Designing a minibinder against Bacillus subtilis YycE

The target was the uncharacterized protein YycE: MGKRFSSFQAAQIRIARPTGQLDEIIRFYEEGLCLKRIGEFSQHNGYDGVMFGLPHADYHLEFTQYEGGSTAPVPHPDSLLVFYVPNAVELAAITSKLKHMGYQEVESENPYWSNGGVTIEDPDGWRIVFMNSKGISGK

The starting design was an 88-residue helical minibinder: MSRRALDKLAEELEKRKLSKPVVEIIAFTATGIMEALSSMLAKMSPEEKRRNIDAALAVLDEIGDTDDEDLREMIEEMMEVLRERRRQ

Structure prediction before any mutation:
């Protein structure tokens, strides 16, 4: 066993979100964030989908588009995906790239994220934070 | 480009007060995002482009005076890219 047990163990984590604009989402996450496409499917029970991972992460993002149209909820401004990027050169590069691609930097709802962080909306209005920090202590 | 050299570059840049365009030029060059670098430079006037590239080159030359071989090699490659873009 080896690791400290806290509640349960998961082999993998998926965060799945619907979209009405899968191609625009792919442009943001694959071209923009340079996330690796780790899976995809088309016309599976009426859905097209794509999955994106990170090299050193146990999670991946899945985006699906239903053939009959997707009604994504309007995202709350505090509904965040946060990347802790301790290297300021990498943070500047990725955030500036996204802005040059035409994606909008927005003021964070919680001012905590404005101190060292950059908040950018994805094509569906979901907020992505790039925070210049190592994250929570103990890493 | 090595992760360690990128970490050292970030440390060296933090010691300095640099304008936003100079930081962005260095960041795109260090990470190899050349399309963004080209797009950024194309939006500048010729005078702005020269001024910002020269400022970036001056900073890189200073950081490149180091005994860290990986950092020095990365800096030399970055400066070669920027000198070429300056001529365009």
């Amino acid at each position: 066993m080896g690791k400290r047990f806290s509640s349960f163990q998961a082999a993998q984590i998926r965060i799945a979100r619907p979209t009405g604009q899968l191609d625009e989402i792919i442009r943001f996450y694959e071209e923009g964030l340079c996330l690796k496409r780790i899976g995809e499917f088309s016309q599976h029970n009426g859905y097209d989908g794509v999955m994106f991972g990170l090299p050193h992460a146990d999670y991946h993002l899945e985006f699906t588009q239903y053939e009959g149209g997707s009604t994504a909820p309007v995202p709350h401004p505090d509904s965040l995906l946060v990347f802790y990027v301790p290297n300021a050169v990498e943070l500047a590069a990725i955030t500036s790239k996204l802005k040059h691609m035409g994606y909008q930097e927005v003021e964070s709802e919680n001012p905590y994220w404005s101190n060292g962080g950059v908040t950018i909306e994805d094509p569906d209005g979901w907020r992505i934070v790039f925070m210049n920090s190592k994250g929570i202590s103990g890493k | 480009m090595s992760r360690r050299a990128l970490d050292k570059l970030a440390e060296e840049l933090e010691k300095r007060k640099l304008s936003k365009p100079v930081v962005e030029i260095i960041a795109f060059t260090a990470t190899g995002i050349m399309e963004a670098l080209s797009s950024m430079l194309a939006k500048m006037s010729p005078e702005e482009k020269r001024r910002n590239i020269d400022a970036a080159l001056a900073v890189l030359d200073e950081i490149g005076d180091t005994d860290d071989e990986d950092l020095r090699e990365m800096i030399e490659e970055m400066m070669e890219v920027l000198r070429e873009r300056r001529r365009q």

The site lay along a target helix that presented V89, E90, A92, A93, S96, K97 and H100, with N87 in the preceding loop. In the binder's first helix, R3 formed a salt bridge with target E90, L6 and D7 hydrogen-bonded to N87, and L6 and A10 rested against V89. Its second helix laid E24, A27, F28 and T31 along the target helix, and I33, in the next loop, met target A93 and K97.

All structures and binding effects here came from computer models of the interface, and none was measured. Every substitution was made in the binder, and each round began from the running best.

Round 1. D7H/V23L/E24H/T31F was predicted to diminish binding greatly. Binder D7 and E24 had hydrogen-bonded to target N87 and S96, and T31 had sat against A93. The variant could not be placed reliably, so lost bonds and crowding by phenylalanine were only possible causes. The starting design stayed the running best.

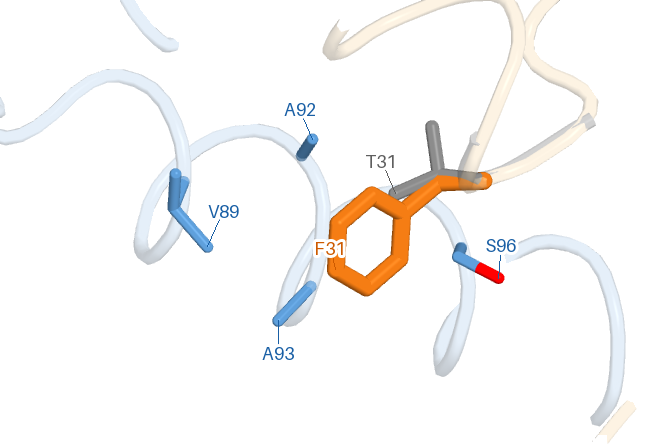
T31F near target V89, A92, A93 and S96, with the old binder laid onto the new pose, the old side chain gray, the new one orange and target residues blue. Each close-up shows one of several predicted models, with close polar atoms joined by dashes; the description keeps to bonds found in a majority of the models.

Round 2. E24Q/A27L/T31I/M40D was also predicted to diminish binding sharply. Binder A27, in the second helix, had fitted against target V89, A92 and A93, where leucine may have been too large. With four substitutions and no dependable model of the complex, that remained a guess.

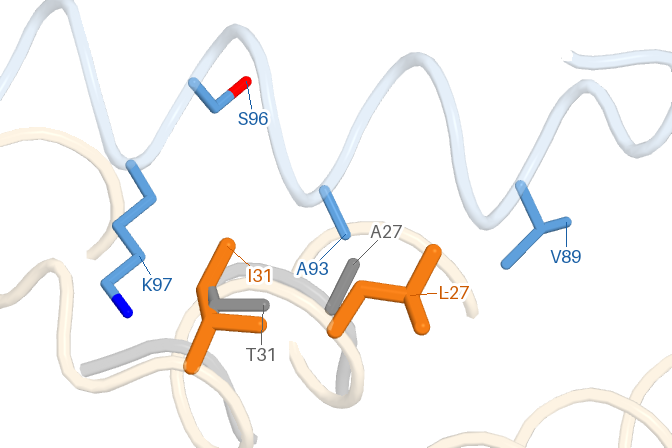
T31I and A27L near target V89, A93, S96 and K97, with the old binder overlaid on the new pose.

Round 3. E14L/K15R/F28L left predicted binding about the same and was not kept. Binder F28 had spanned target A93, S96, K97 and H100, whereas leucine reached only A93 and S96. Hydrogen bonds to target N87 and S96 also went, but new salt bridges from binder K20 and E24 to target E105 and K99 may have compensated. Positions 14 and 15 made no lasting contact.

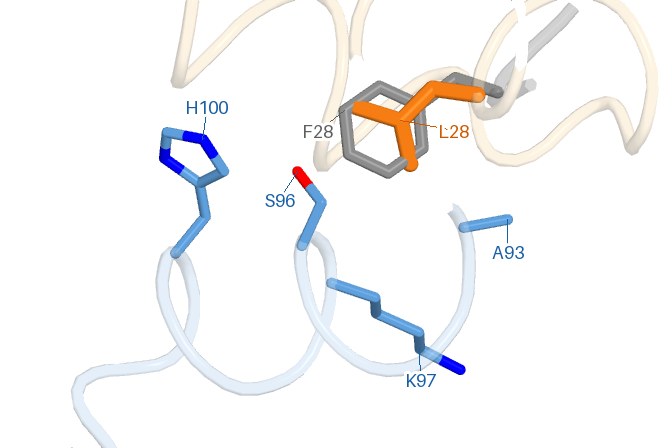
F28L beside target A93, S96, K97 and H100.

Round 4. R3Q/I33M/M40A was predicted to boost binding greatly and became the running best. In the binder's loop, methionine kept isoleucine's contacts with target A93 and K97 and added I94, plausibly because its flexible, nonpolar chain reached farther. In the third helix, A40 only grazed target H100, as M40 had, but its smaller size may have let binder K43 make a new hydrogen bond to the H100 backbone. Q3 gave up the salt bridge to target E90. No single substitution could be credited.

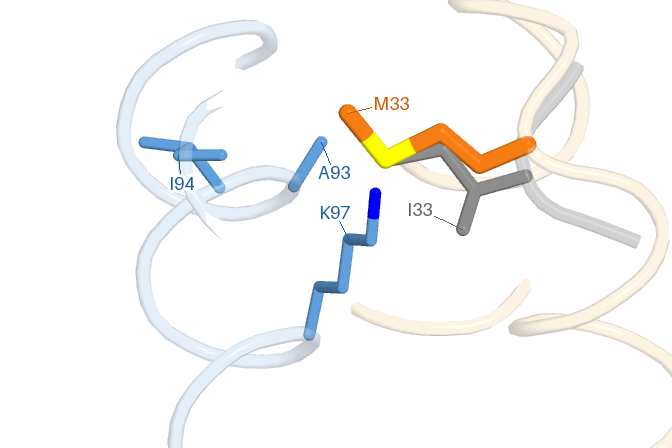
I33M beside target A93, I94 and K97.

Round 5. With Q3R/E14K/M33N, predicted binding fell steeply. Binder R3 regained its salt bridge to target E90, and K14 had no steady partner. N33, however, lost target I94 and only skimmed A93 and K97, while binder K43 lost a hydrogen bond to H100. A short polar amide probably covered this hydrocarbon patch poorly.

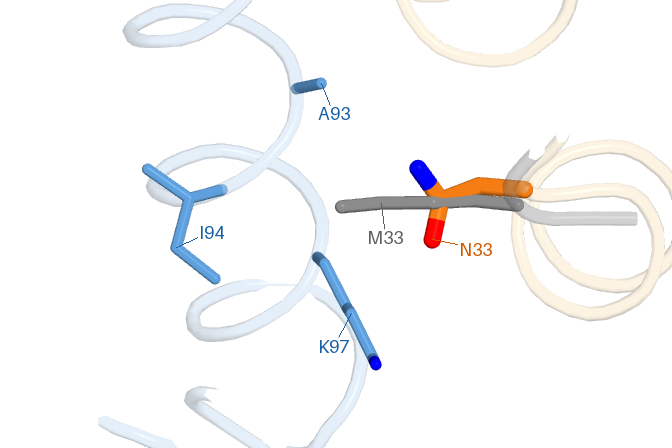
M33N with target A93, I94 and K97.

Round 6. L6H/A10F/T31M/A40N was predicted to diminish binding severely. Binder L6 and A10 had both leaned on target V89, and T31 on E90 and A93. Added polarity or bulk could have spoiled that close fit, but the modelled complex was too uncertain to show how.

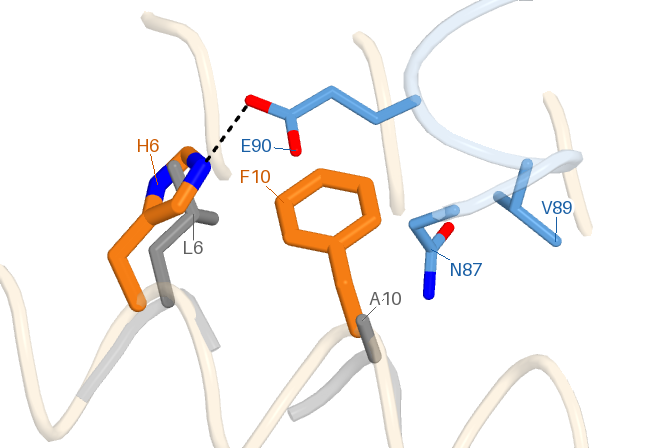
A10F and L6H near target N87, V89 and E90, with the old binder superimposed on the new pose.

Round 7. Q3R/M34E/A40L/E73A made little difference to predicted binding, and the round 4 design stood. Binder R3 again paired with target E90, L40 only brushed H100, and K43 lost its bond to the H100 backbone. Positions 34 and 73 stayed off the interface. Either the gain and loss cancelled, or neither mattered much.

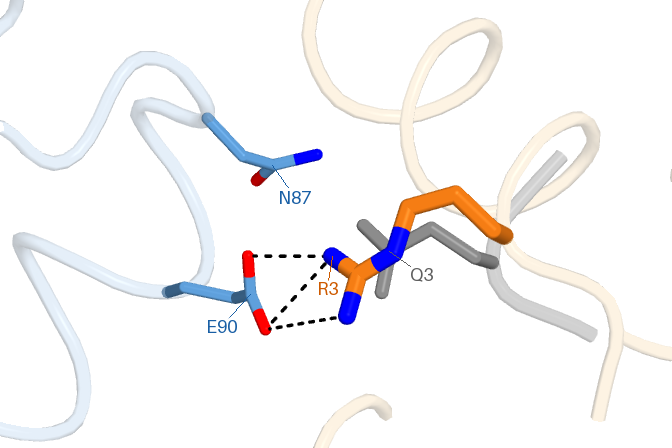
Q3R beside target N87 and E90.

Round 8. Q3R/L6M/M33D was expected to diminish binding greatly, and no trustworthy pose emerged. Binder L6 had contacted target N87, V89 and E90, and M33 had covered A93, I94 and K97. Since Q3R had just been tolerated, suspicion fell on the other two substitutions, especially the short, charged aspartate on a largely nonpolar patch.

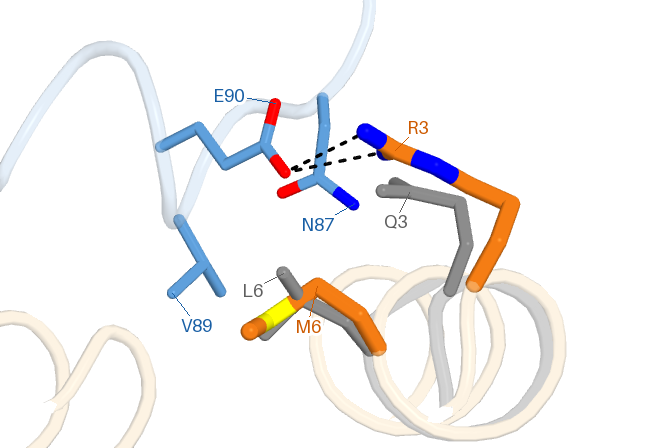
L6M and Q3R with target N87, V89 and E90.

Round 9. K43R/S45T/D70E/E76R was predicted to diminish binding. Binder R43 lay against target H100 and still hydrogen-bonded to it, but lacked lysine's bond to the backbone. Binder M33 also slipped off target I94, while the other substituted positions had no steady contacts. The two losses may have contributed, although round 7 had shed the same bond at no net cost.

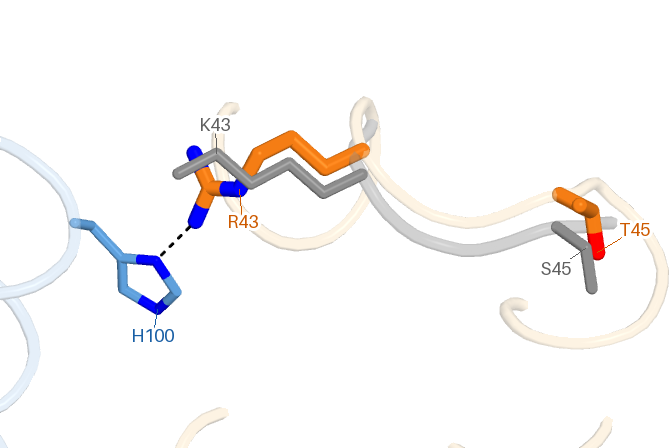
K43R and S45T with target H100.

Round 10. M33E/M34E/A40L likewise diminished predicted binding. Binder E33 formed a salt bridge with target K97 but gave up A93 and I94, and binder L6 left V89. Because M34E and A40L had been tolerated in round 7, M33E was the likeliest cause. A charge pair apparently could not replace methionine's nonpolar coverage.

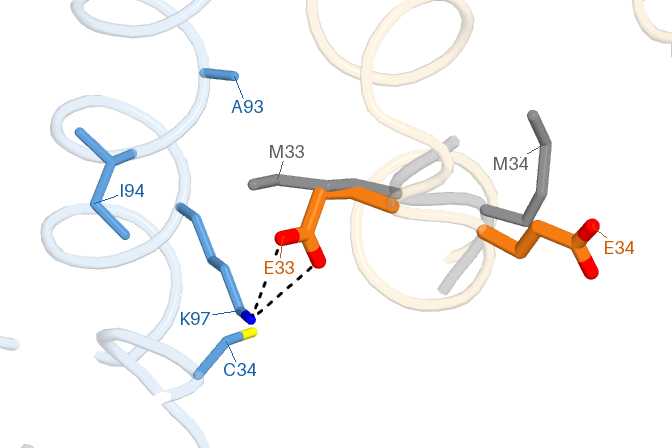
M33E and M34E with target C34, A93, I94 and K97.

Round 11. For Q3N/A27M/F28D/M33Q, the prediction was greatly diminished binding. Binder A27, F28 and M33 had together surrounded target A93. Enlarging the first, charging the second and making the third polar plausibly broke up that cluster, though the new contacts could not be determined.

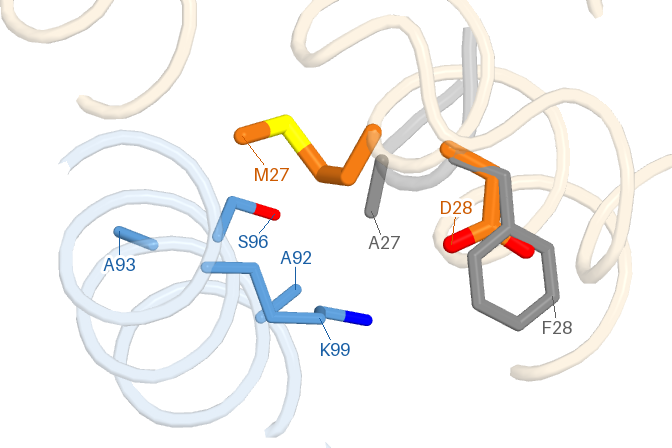
F28D and A27M near target A92, A93, S96 and K99, with the old binder laid onto the new pose.

Round 12. A40L/D61A/I63V left predicted binding essentially unchanged and was set aside. Leucine, like alanine, made only glancing contact with target H100, and positions 61 and 63, in the binder's fourth helix, had no steady partners. Binder Q3 gained a hydrogen bond to target E90, while L6 lost V89 and K43 lost the H100 backbone. That backbone bond again looked dispensable.

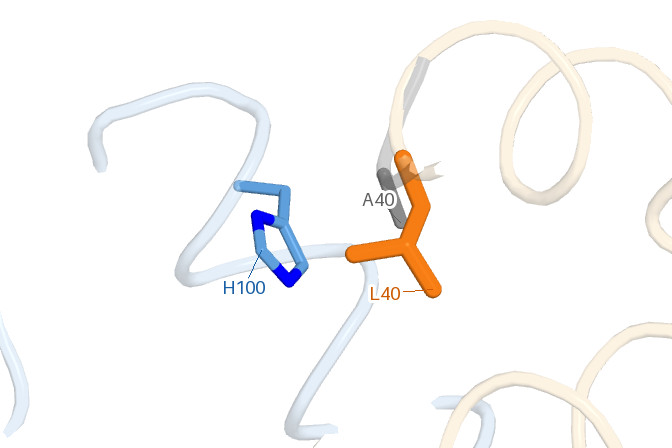
A40L beside target H100.

Round 13. Q3W/D7Y/A10I/E24N was predicted to diminish binding heavily. Binder D7 had hydrogen-bonded to target N87, A10 had touched V89, and E24 had bonded to S96 and H100. Bulk on the first helix and a shorter side chain at 24 may have disturbed both ends of the site, but no reliable pose was available to confirm it.

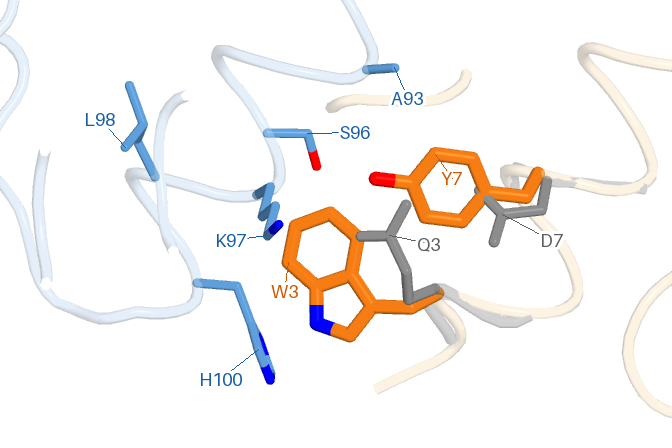
Q3W and D7Y with target A93, S96, K97, L98 and H100, with the old binder overlaid on the new pose.

Round 14. E35D/A36D/R51A/D70E was predicted to boost binding slightly, and all four substitutions were carried forward. In the binder's third helix, A36 had scarcely reached target K97, whereas aspartate settled against it and formed a salt bridge. The others made no steady contact, so this pairing was the likeliest source of the gain. Unlike in round 10, the charge arrived with binder M33 retained, although its contact with target I94 lapsed.

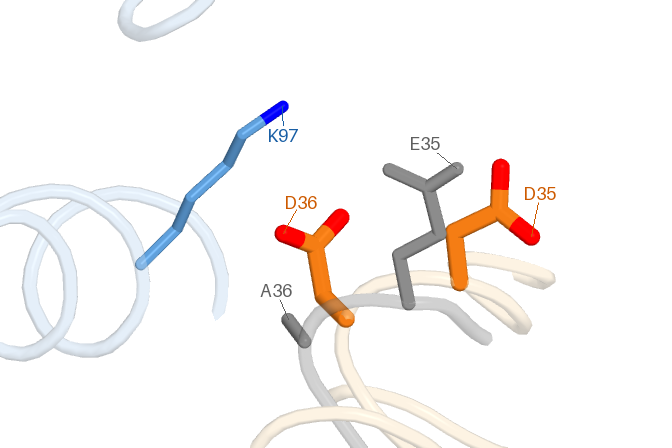
A36D and E35D with target K97.

Round 15. K20E/L71F/E73A/R85K gave a slight predicted boost to binding and became the running best. Neither position 20, in the binder's second helix, nor the three in its fifth helix contacted the target steadily, before or after. Binder A40 now rested against target H100, but the contacts did not clearly explain the gain.

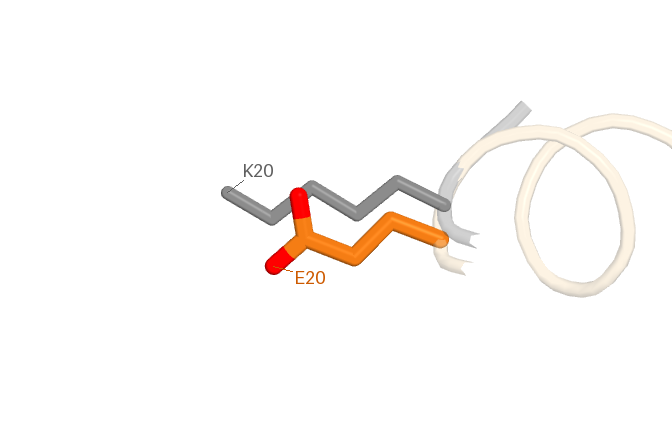
K20E, with no target residue close enough to be drawn.

Round 16. Q3R/D36A/A40M/E48Q was predicted to diminish binding. Binder A36 still touched target K97 but could not pair with its charge, and A27 lost V89. M40 kept the contact with target H100, and Q48 stayed off the interface. The result fitted a useful role for the K97 salt bridge, which the restored pairing of binder R3 with target E90 apparently did not replace.

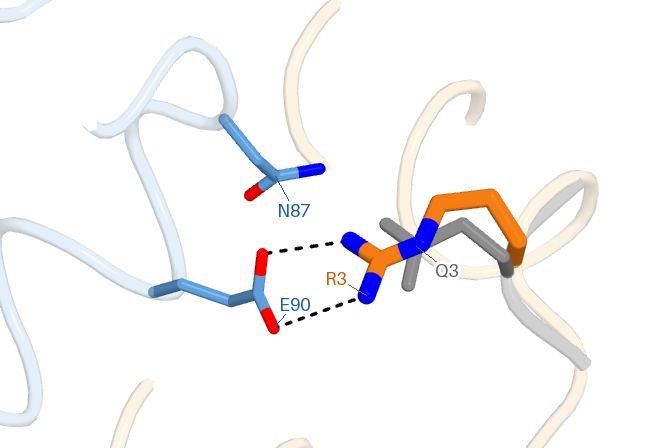
Q3R with target N87 and E90.

Round 17. Under Q3N/L9V/L13Y/F28M, predicted binding diminished sharply. Binder L9 had lain against target V89, with L13 at its edge, and F28 had stretched from A93 to H100. The variant's placement was uncertain. Since round 3 had tolerated loss of the aromatic ring, the first-helix substitutions may have mattered as much as F28M.

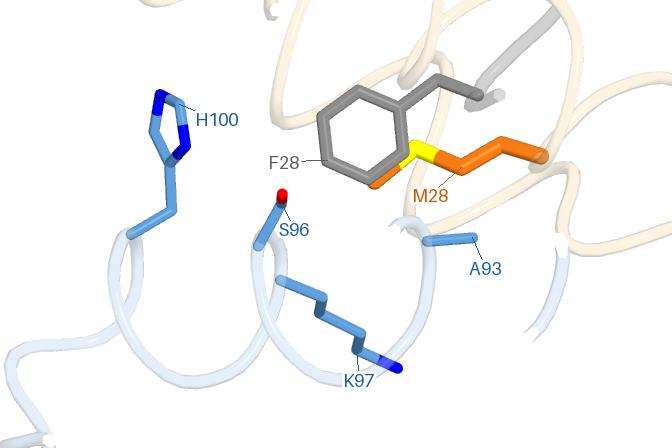
F28M with target A93, S96, K97 and H100.

Round 18. V23K/T31W/A40Q/K43H was predicted to diminish binding by a wide margin. Binder W31 reached target N87 and V89 and hydrogen-bonded to E90, but left A93, while A27 lost V89 and A92. Binder K23 had no steady partner, and Q40 and H43 no longer held target H100. The large ring may have won its own contacts at its neighbours' expense, compounding the losses at H100.

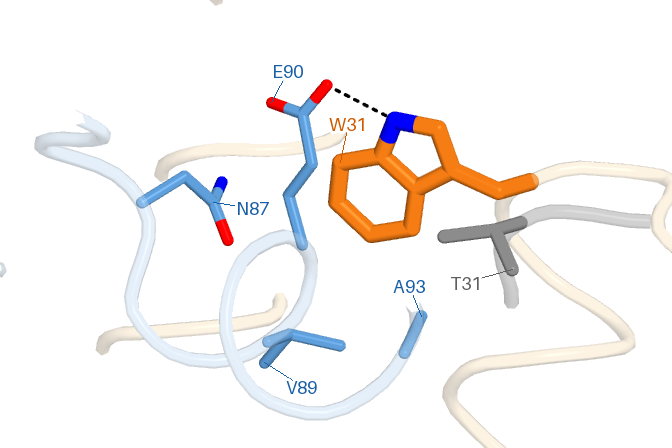
T31W beside target N87, V89, E90 and A93.

Round 19. L9M/T31Y/D36Y diminished predicted binding. Binder M9 kept target V89, Y31 added V89, and Y36 spread across K97, H100 and M101 but gave up the salt bridge. Meanwhile binder A27, F28 and M33 lost target V89, A93 and K97, respectively. Larger side chains again seemed to displace the existing fit.

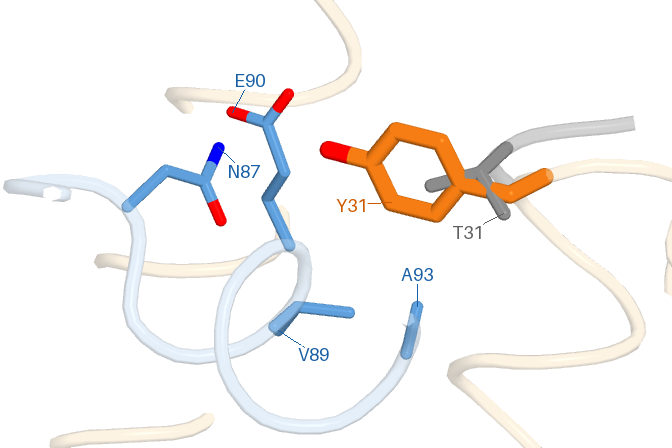
T31Y beside target N87, V89, E90 and A93.

The overall best was the round 15 design, which combined the substitutions of rounds 4, 14 and 15 and was predicted to bind far better than the start: MSQRALDKLAEELEKRKLSEPVVEIIAFTATGMMDDLSSALAKMSPEEKRANIDAALAVLDEIGDTDDEEFRAMIEEMMEVLREKRRQ

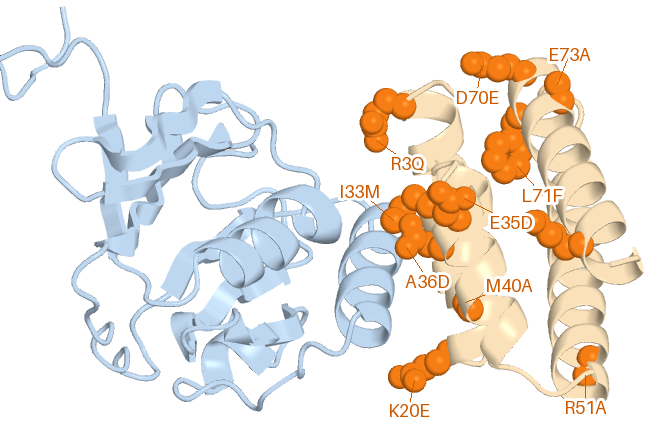
The final complex, with the target pale blue, the binder pale orange and side chains that differ from the start as orange spheres.

The predictions favored a close, largely nonpolar fit around target V89 and A93. In the binder, that meant leucine at 9, small A27 and T31, a sizeable hydrophobic residue at 28, and methionine at 33. Polar contacts framed this core: binder L6, through a backbone hydrogen bond, and D7 held target N87, E24 and K43 held H100, and an aspartate at 36 paired with K97. Alanine suited position 40, with leucine tolerated, and a salt bridge from position 3 to target E90 appeared optional.

The predictions disfavored designs with polar or charged residues at binder position 33, larger side chains at 10, 27 or 31, or the acid at 36 removed. Because substitutions always came in groups, these preferences were inferences, but together they favored keeping the snug nonpolar centre and adding complementary charge at its edge.